# Swapping side chains in an antibody against a carrier domain

The surface this antibody covers is a polar patch on a carrier domain-containing protein from Methylococcales. It spans the N-terminal helix, the loop that follows and the end of another helix, mixing acidic side chains with lysines and glutamines.

Target sequence: MDMNKFAKDLLQQALHLDTDITSFNSATPLLGNLAELDSIGVVNVITLIEEQLDCTIEDDEINAEVFETFGSLVNFIQSKQSGYS

Starting antibody Fv: VH: DVQLQESGPSLVKPSQTLSLTCSVTGDSVANREWSWIRKFPGNRLEYMGFVDVEGEAHYNPSLKSRISITRDTSKNQYYLDLNSVTTEDTATYYCANQDFIYWGQGTLVTVSA VL: DIVLTQSPATLSVTPGNSVSLSCRASQSVKTNLHWYQQKSHESPRLLIKYVTQSASGIPSRFSGSGSGTDFTLSINSVETEDFGMYFCQQRLHDPITFGGGTKLEIK

Modelled complex:
């Protein structure tokens, strides 16, 4: 599975983005630089990860570092995929 | 405003290579992921593959090693090459971005002796 | 490959009436299911993304529902401009695949 493609689809779906984010790379900043990624947006992203990967994410796993860049989000998703599947 | 336009031959003989160009305006070809899709007679759509922002290509396995997708950032274009065509490759070929929001007009390519 | 089966193949409707188009996946695509319209001599046009999310500029009479393997595109009060082909697409599993289409035509 292409984790970059998966993460882009996930952001577009969870945040209802109309903006083209196909150019995002591992350094692209998210939190504080993507207006749709506010406190509600973070909850929506986490919920969708749980649904798509059939996993549970505990509150203590969620912090600002996860959402710092597109790369940090991809790494977090990868860690949940490895633990789940 | 992003616009895509396909260009290339409308007729190709069997066993030859089908080569198409997609010209991109309104954005740099380096900034997005770009795909090729074809529609066969009978309205069946097939996703062929894409080139990513690093310039690496990713292909539908059904096209095996016959397909090549490349880009040229200086011309703001990306390309499809499909080798060893048969009449079964007759289709309308579309370029599109990887979100399938922007599509070219489509170009009919007929493979016939 | 994930097979998307659309039914019916052809749907005849009088303008003003409502219709539903079916798309069934051979295995779960969760919510990564999208709908396109294609009129004669035109490129496909994205209508609905991620099952229920309307694409920019799409009339509110188009709506989507479903999850997993069973999906529906609904068109309330069909207008004459709506006639054409409708395709579903999944993007969860590689390769991306499309359904065989439903032709919406005037009765």
């Amino acid at each position: 599975m292409d984790m970059n493609k998966f993460a882009k689809d996930l952001l577009q779906q969870a945040l209802h983005l109309d903006t083209d984010i196909t150019s995002f790379n591992s350094a692209t900043p998210l939190l504080g630089n993507l207006a749709e990624l506010d406190s509600i947006g973070v909850v929506n992203v986490i919920t969708l990860i749980e649904e798509q990967l059939d996993c549970t994410i505990e509150d203590d796993e969620i912090n600002a570092e996860v959402f710092e860049t597109f790369g940090s989000l991809v790494n977090f998703i990868q860690s949940k995929q490895s633990g789940y599947s | 405003d992003v616009q895509l336009q396909e260009s290339g031959p409308s007729l190709v003989k069997p066993s030859q290579t089908l080569s198409l160009t997609c010209s991109v305006t309104g954005d740099s070809v380096a900034n997005r992921e770009w795909s090729w899709i074809r529609k066969f007679p009978g309205n069946r759509l097939e996703y062929m593959g894409f080139v990513d922002v690093e310039g690496e290509a990713h292909y539908n396995p059904s096209l095996k090693s016959r397909i090549s997708i490349t880009r040229d950032t200086s011309k703001n274009q990306y390309y499809l090459d499909l080798n060893s065509v048969t009449t079964e490759d007759t289709a309308t070929y579309y370029c599109a971005n990887q979100d399938f929001i922007y599509w070219g007009q489509g170009t009919l390519v007929t493979v016939s002796a | 490959d994930i097979v998307l089966t659309q039914s019916p193949a052809t749907l005849s409707v009088t303008p003003g009436n409502s219709v539903s188009l079916s798309c069934r996946a051979s295995q779960s695509v969760k919510t990564n299911l999208h709908w396109y319209q294609q009129k004669s001599h035109e490129s496909p046009r994205l209508l609905i993304k991620y099952v229920t999310q309307s694409a920019s500029g799409i009339p509110s009479r188009f709506s989507g529902s479903g999850s997993g393997t069973d999906f529906t595109l609904s068109i309330n009060s069909v207008e004459t401009e709506d006639f054409g082909m409708y395709f579903c697409q999944q993007r969860l599993h590689d390769p991306i695949t499309f359904g065989g289409g439903t032709k919406l035509e005037i009765k």

Numbering runs sequentially along each chain, and binder residues are labelled heavy or light. All structures and binding outcomes here are computed, not measured.

## Round 1: light K49Y and L92K

Light K49, a framework residue, hydrogen-bonds to the backbone of target L17, while light L92 in CDR-L3 grazes target F6 and Q52. Engineered into the starting design, these swaps greatly loosen predicted binding. The variant has no reliable pose. Either losing the backbone bond or putting a charge beside F6 could be responsible.

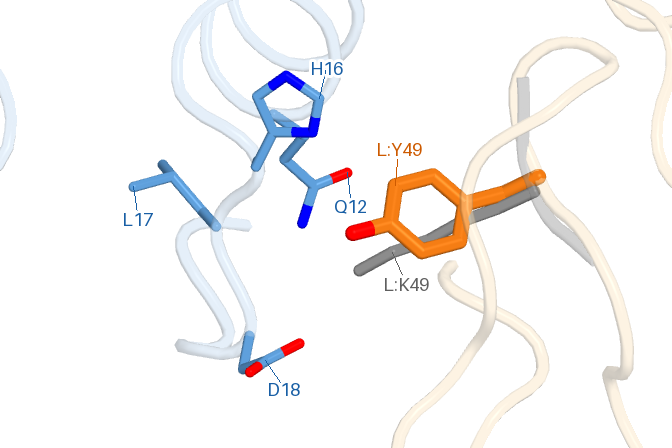
Light K49Y overlaid on the earlier pose near target Q12, H16, L17 and D18, with the old side chain gray, the new one orange and target residues blue. Only one of the repeated predictions is pictured each time, with dashes for its possible hydrogen bonds; the text goes by what most predictions agree on, which may be fewer bonds.

## Round 2: light T52S

Light T52 in CDR-L2 has no lasting contact with the target. The predicted verdict on T52S is an equivalent binder. Serine makes no steady contact either, so the missing methyl group probably matters little. The starting design remains the running best.

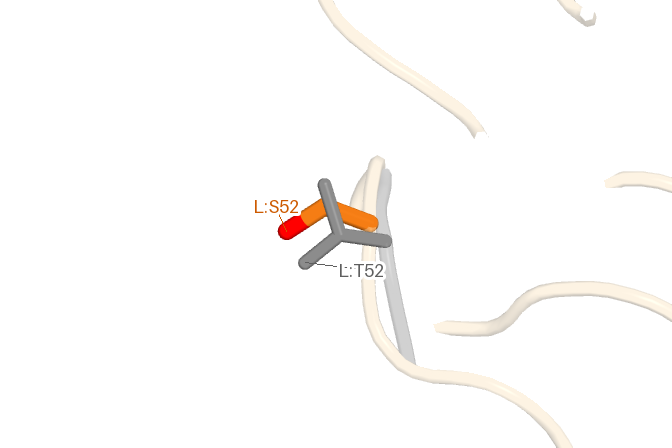
Light T52S, with no target residue near enough to draw.

## Round 3: heavy Q98L

Heavy Q98 in CDR-H3 only brushes target K5. With leucine here, the model suggests a worse binder. Its placement is uncertain, and so faint an original contact does little to explain the loss.

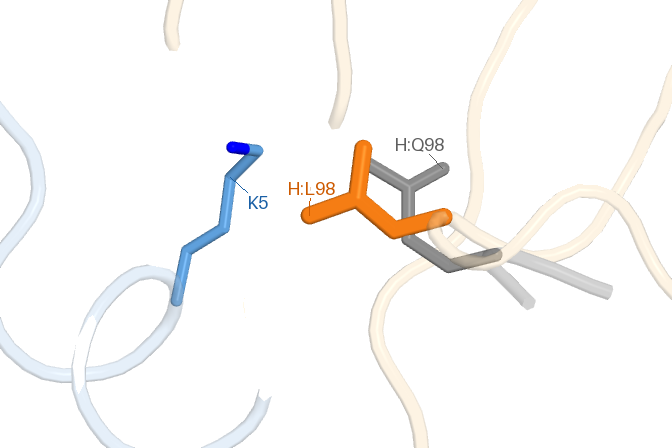
Heavy Q98L beside target K5.

## Round 4: heavy N31D

Heavy N31 in CDR-H1 lightly touches target T22 and S23. Built into the running best, N31D preserves predicted binding. Aspartate just grazes S23, and its charge apparently finds no partner. The swap is not kept.

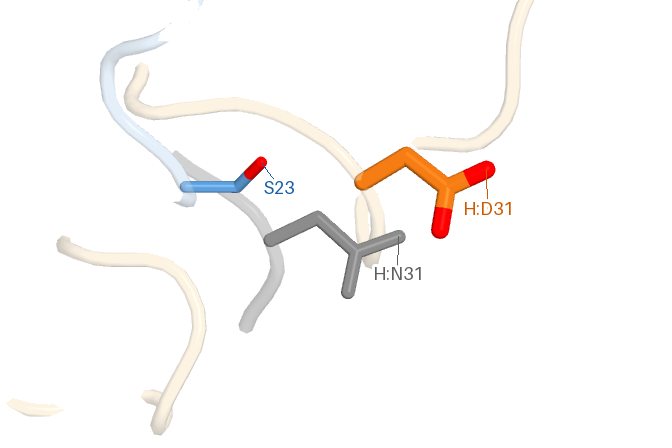
Heavy N31D beside target S23.

## Round 5: heavy N31Y

The same asparagine, at the fringe of target T22 and S23, now becomes tyrosine. The computed verdict is again an equivalent binder, and asparagine stays. Tyrosine also just skims S23. Tolerance of both charge and bulk suggests an exposed position at the rim.

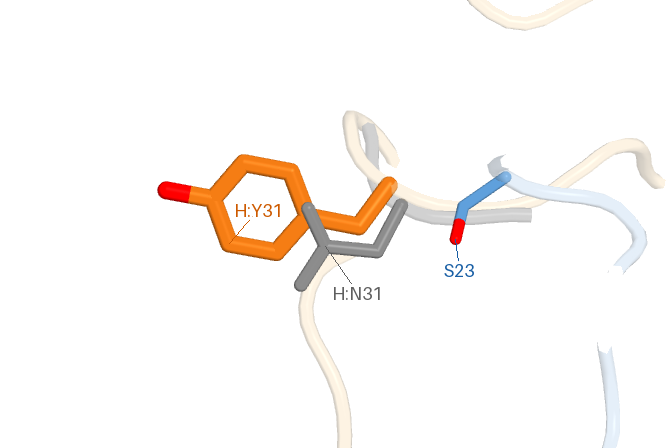
Heavy N31Y beside target S23.

## Round 6: heavy D99N and light Y50R

Heavy D99 in CDR-H3 hydrogen-bonds to target Q12 and lies near the like-charged D20. Light Y50 in CDR-L2 packs against target D9, Q12 and Q13 and hydrogen-bonds to D9's side chain and backbone. The pair is predicted to make a much worse binder, with no dependable pose. Losing the ring's packing may outweigh any relief of repulsion, though the swaps cannot be separated here.

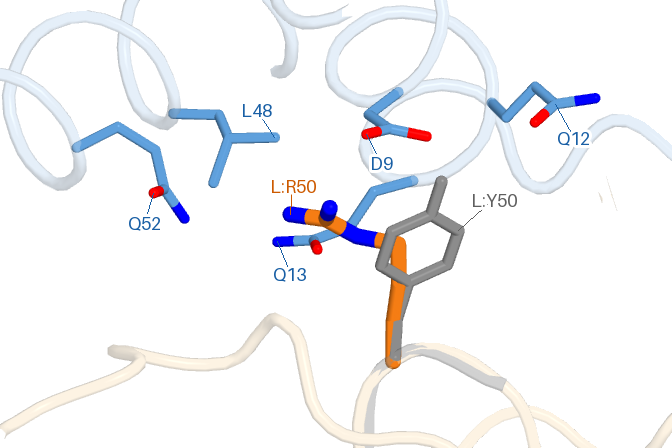
Light Y50R overlaid on the earlier pose, with target D9, Q12, Q13, L48 and Q52.

## Round 7: light K30Y

Light K30 in CDR-L1 lies against target Q52 and forms a salt bridge with D54. Introducing tyrosine sharply loosens modelled binding. No convincing pose emerges. A ring can pack, but it cannot supply the positive charge that D54 probably favors.

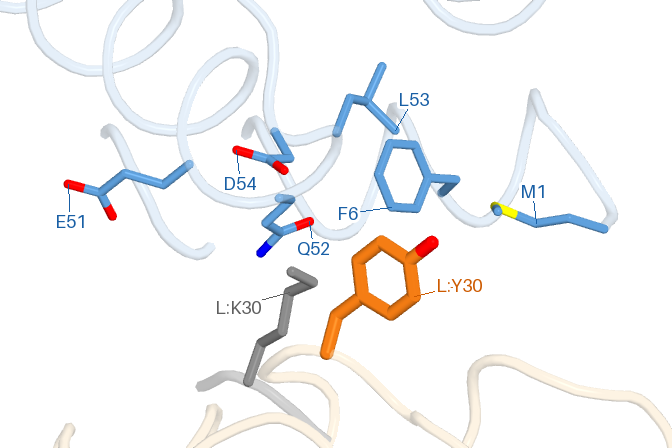
Light K30Y among target M1, F6, E51, Q52, L53 and D54.

## Round 8: light Y50L

Light Y50, which rests on target D9, Q12 and Q13 and hydrogen-bonds to D9, now changes alone. The predicted verdict on leucine is a severely impaired binder, which cannot be placed with confidence. Leucine is hydrophobic, but its branched shape may be a poor substitute for a flat ring against this helix.

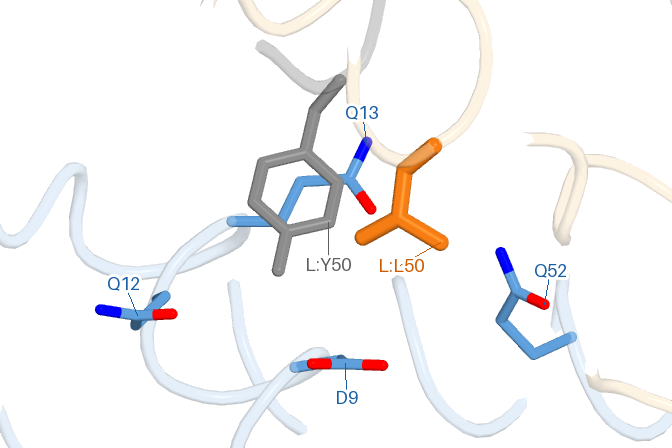
Light Y50L with target D9, Q12, Q13 and Q52.

## Round 9: heavy E33D and E54D

Heavy E33 in CDR-H1 forms a salt bridge with target K8 and packs against T22. Heavy E54 in CDR-H2 has no steady partner. Shortening both is expected to give a worse binder, and the pose becomes uncertain. Aspartate keeps the charge but may fall short of K8, although either swap could contribute.

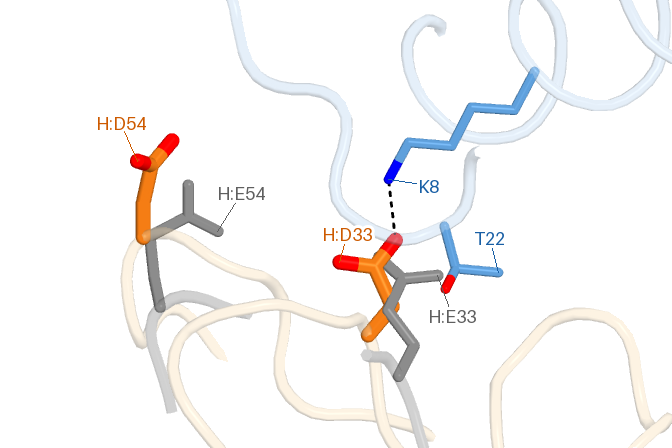
Heavy E33D and E54D, with target K8 and T22.

## Round 10: heavy A57V and light A55V

Neither heavy A57 in CDR-H2 nor light A55 in CDR-L2 steadily touches the target. Engineered in together, the valines greatly loosen predicted binding and leave no trustworthy pose. The contacts do not explain this result.

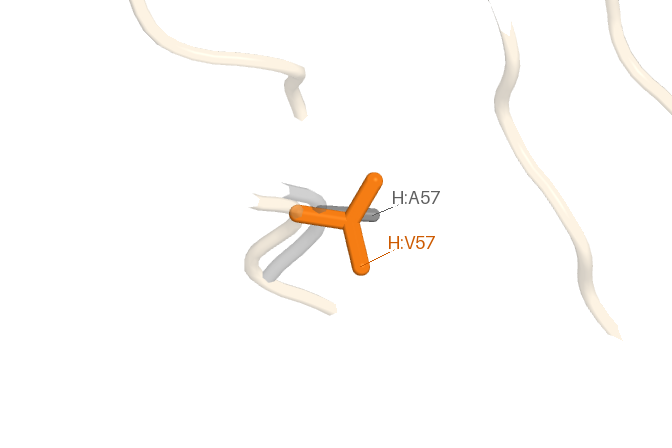
Heavy A57V overlaid on the earlier pose, with no target residue near enough to draw.

## Round 11: light N32K

Light N32 in CDR-L1 makes only glancing contact with target D9. The computed verdict on N32K is a badly impaired binder, without a credible pose. Lysine might seem a natural partner for D9, but its long chain may not fit this close to the helix.

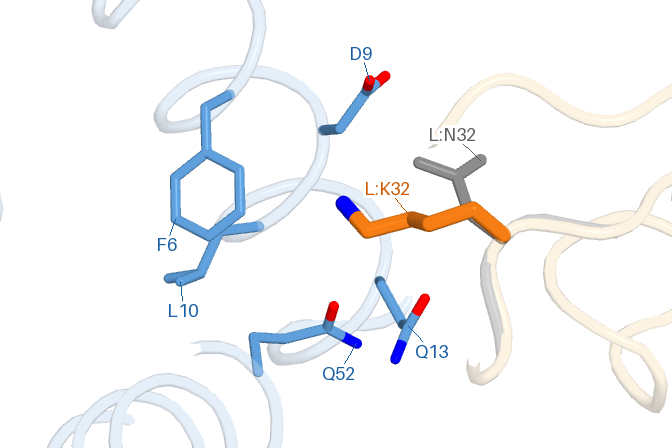
Light N32K overlaid on the earlier pose, with target F6, D9, L10, Q13 and Q52.

## Round 12: light K30A

Alanine replaces the lysine that packs against target Q52 and pairs with D54. The model points to a far worse binder, again with no settled pose. With both a large and a small neutral residue faring poorly, lysine's charge and reach probably matter. The running best is still the starting design.

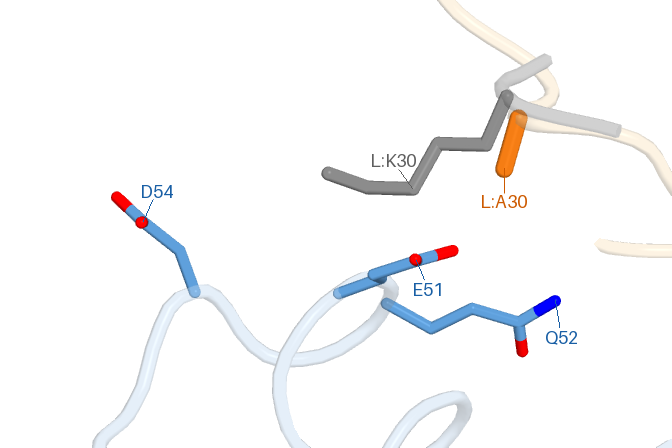
Light K30A with target E51, Q52 and D54.

## Round 13: heavy F50Y

Heavy F50 in CDR-H2 just reaches target D2. Engineered into the running best, F50Y greatly tightens predicted binding and is carried forward.

Tyrosine packs against D2 and hydrogen-bonds to both D2 and N4. Elsewhere, heavy E33 gains a hydrogen bond to target N4 and packing on K8, and light D94 bonds to the backbone of target D2. The added hydroxyl likely anchors the target's N-terminus, helping neighboring contacts form.

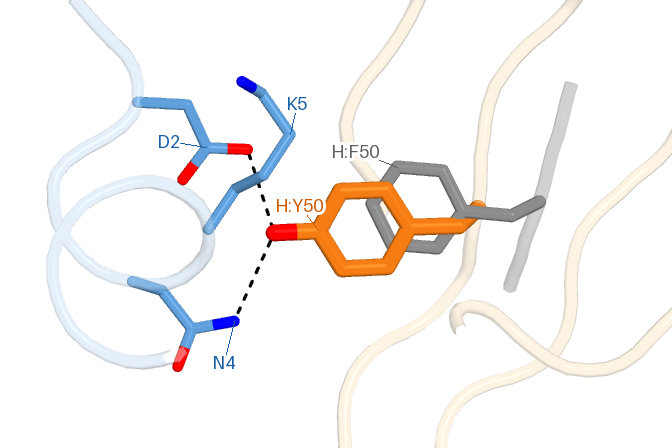
Heavy F50Y with target D2, N4 and K5.

## Round 14: light Y50F

Light Y50 still packs against target D9, Q12 and Q13 and hydrogen-bonds to D9. The predicted verdict on phenylalanine is an improved binder, which becomes the running best.

The packing survives, the hydrogen bonds vanish, and heavy D99 now lies near the like-charged target D9. Those changes do not explain the gain. Set beside the leucine and arginine variants, however, the result suggests that the ring is what this position needs.

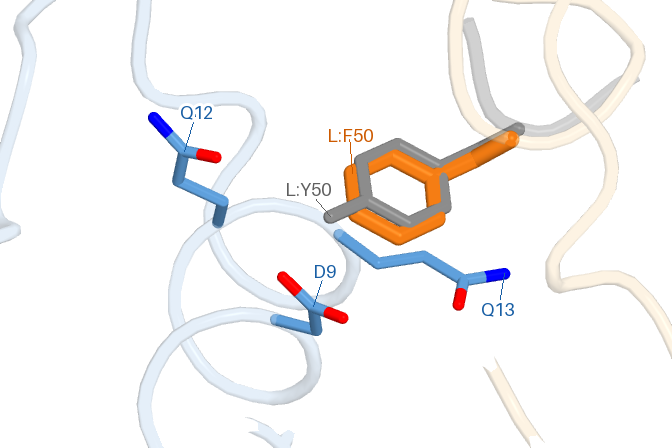
Light Y50F against target D9, Q12 and Q13.

## Round 15: light A55V and L92F

Light A55 has no stable contact, and light L92 now packs against target F6. The model indicates a better binder, so both swaps join the running best.

Light V55 stays out of contact, light F92 packs against target F6 and Q52, and light N32 gains a hydrogen bond to target D9. The broader ring is a plausible cause, but neither swap is tested alone. Light A55V also appears in round 10, so its effect may depend on context, or heavy A57V may account for that loss.

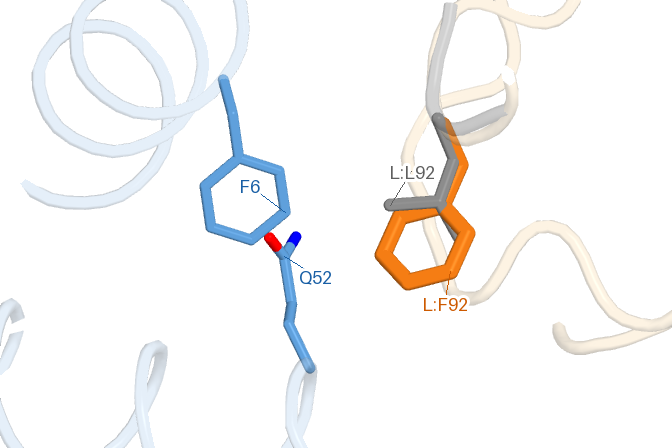
Light L92F with target F6 and Q52.

## Round 16: light F92Q

Light F92 rests against target F6 and Q52. Putting glutamine in its place loosens predicted binding, so phenylalanine stays. Glutamine hydrogen-bonds to Q52 but gives up the packing, suggesting that nonpolar contact with F6 is worth more here than that bond.

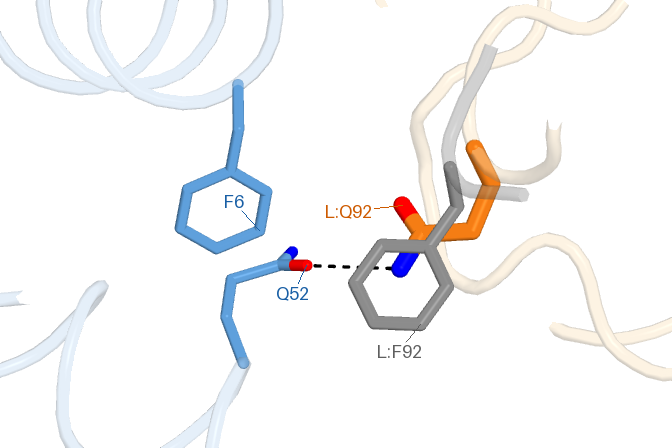
Light F92Q with target F6 and Q52.

## The best design

The best design carries heavy F50Y with light Y50F, A55V and L92F. It is predicted to bind far better than the starting design, with a confidently modelled interface.

Final sequence: VH: DVQLQESGPSLVKPSQTLSLTCSVTGDSVANREWSWIRKFPGNRLEYMGYVDVEGEAHYNPSLKSRISITRDTSKNQYYLDLNSVTTEDTATYYCANQDFIYWGQGTLVTVSA VL: DIVLTQSPATLSVTPGNSVSLSCRASQSVKTNLHWYQQKSHESPRLLIKFVTQSVSGIPSRFSGSGSGTDFTLSINSVETEDFGMYFCQQRFHDPITFGGGTKLEIK

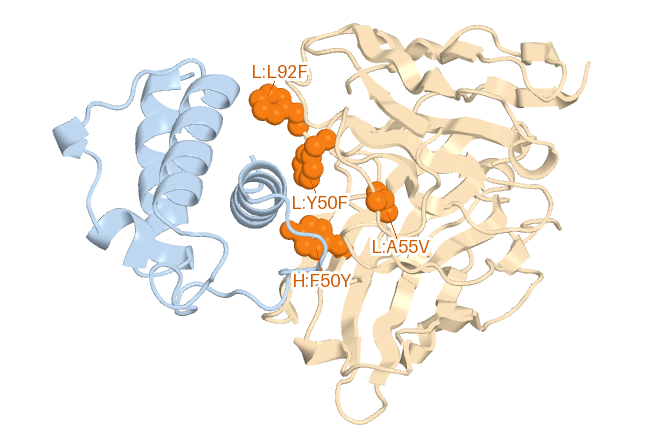
The whole final complex, with the target pale blue, the binder pale orange and side chains that differ from the start as orange spheres.

## What this target wants from a binder

The predictions favor aromatic rings matched to their surroundings. Heavy position 50 does best with tyrosine, whose hydroxyl can reach target D2 and N4. Light position 50 does best with phenylalanine against target D9, Q12 and Q13. At light position 92, they favor phenylalanine over glutamine against target F6 and Q52.

Around these rings, they favor long, complementary charges: light K30 for target D54 and, less certainly, heavy E33 for target K8. Light K49, which reaches target L17 and D18, also looks worth keeping, though it is only changed in a pair. The final model adds salt bridges from heavy R32 to target D20, light R91 to target D9 and light D94 to target K5, all at untested positions.

The predictions argue against neutralizing light K30, removing the ring at light position 50, lengthening light N32 to lysine or replacing heavy Q98 with leucine. Heavy N31 and light T52 tolerate the swaps tried, with no predicted gain.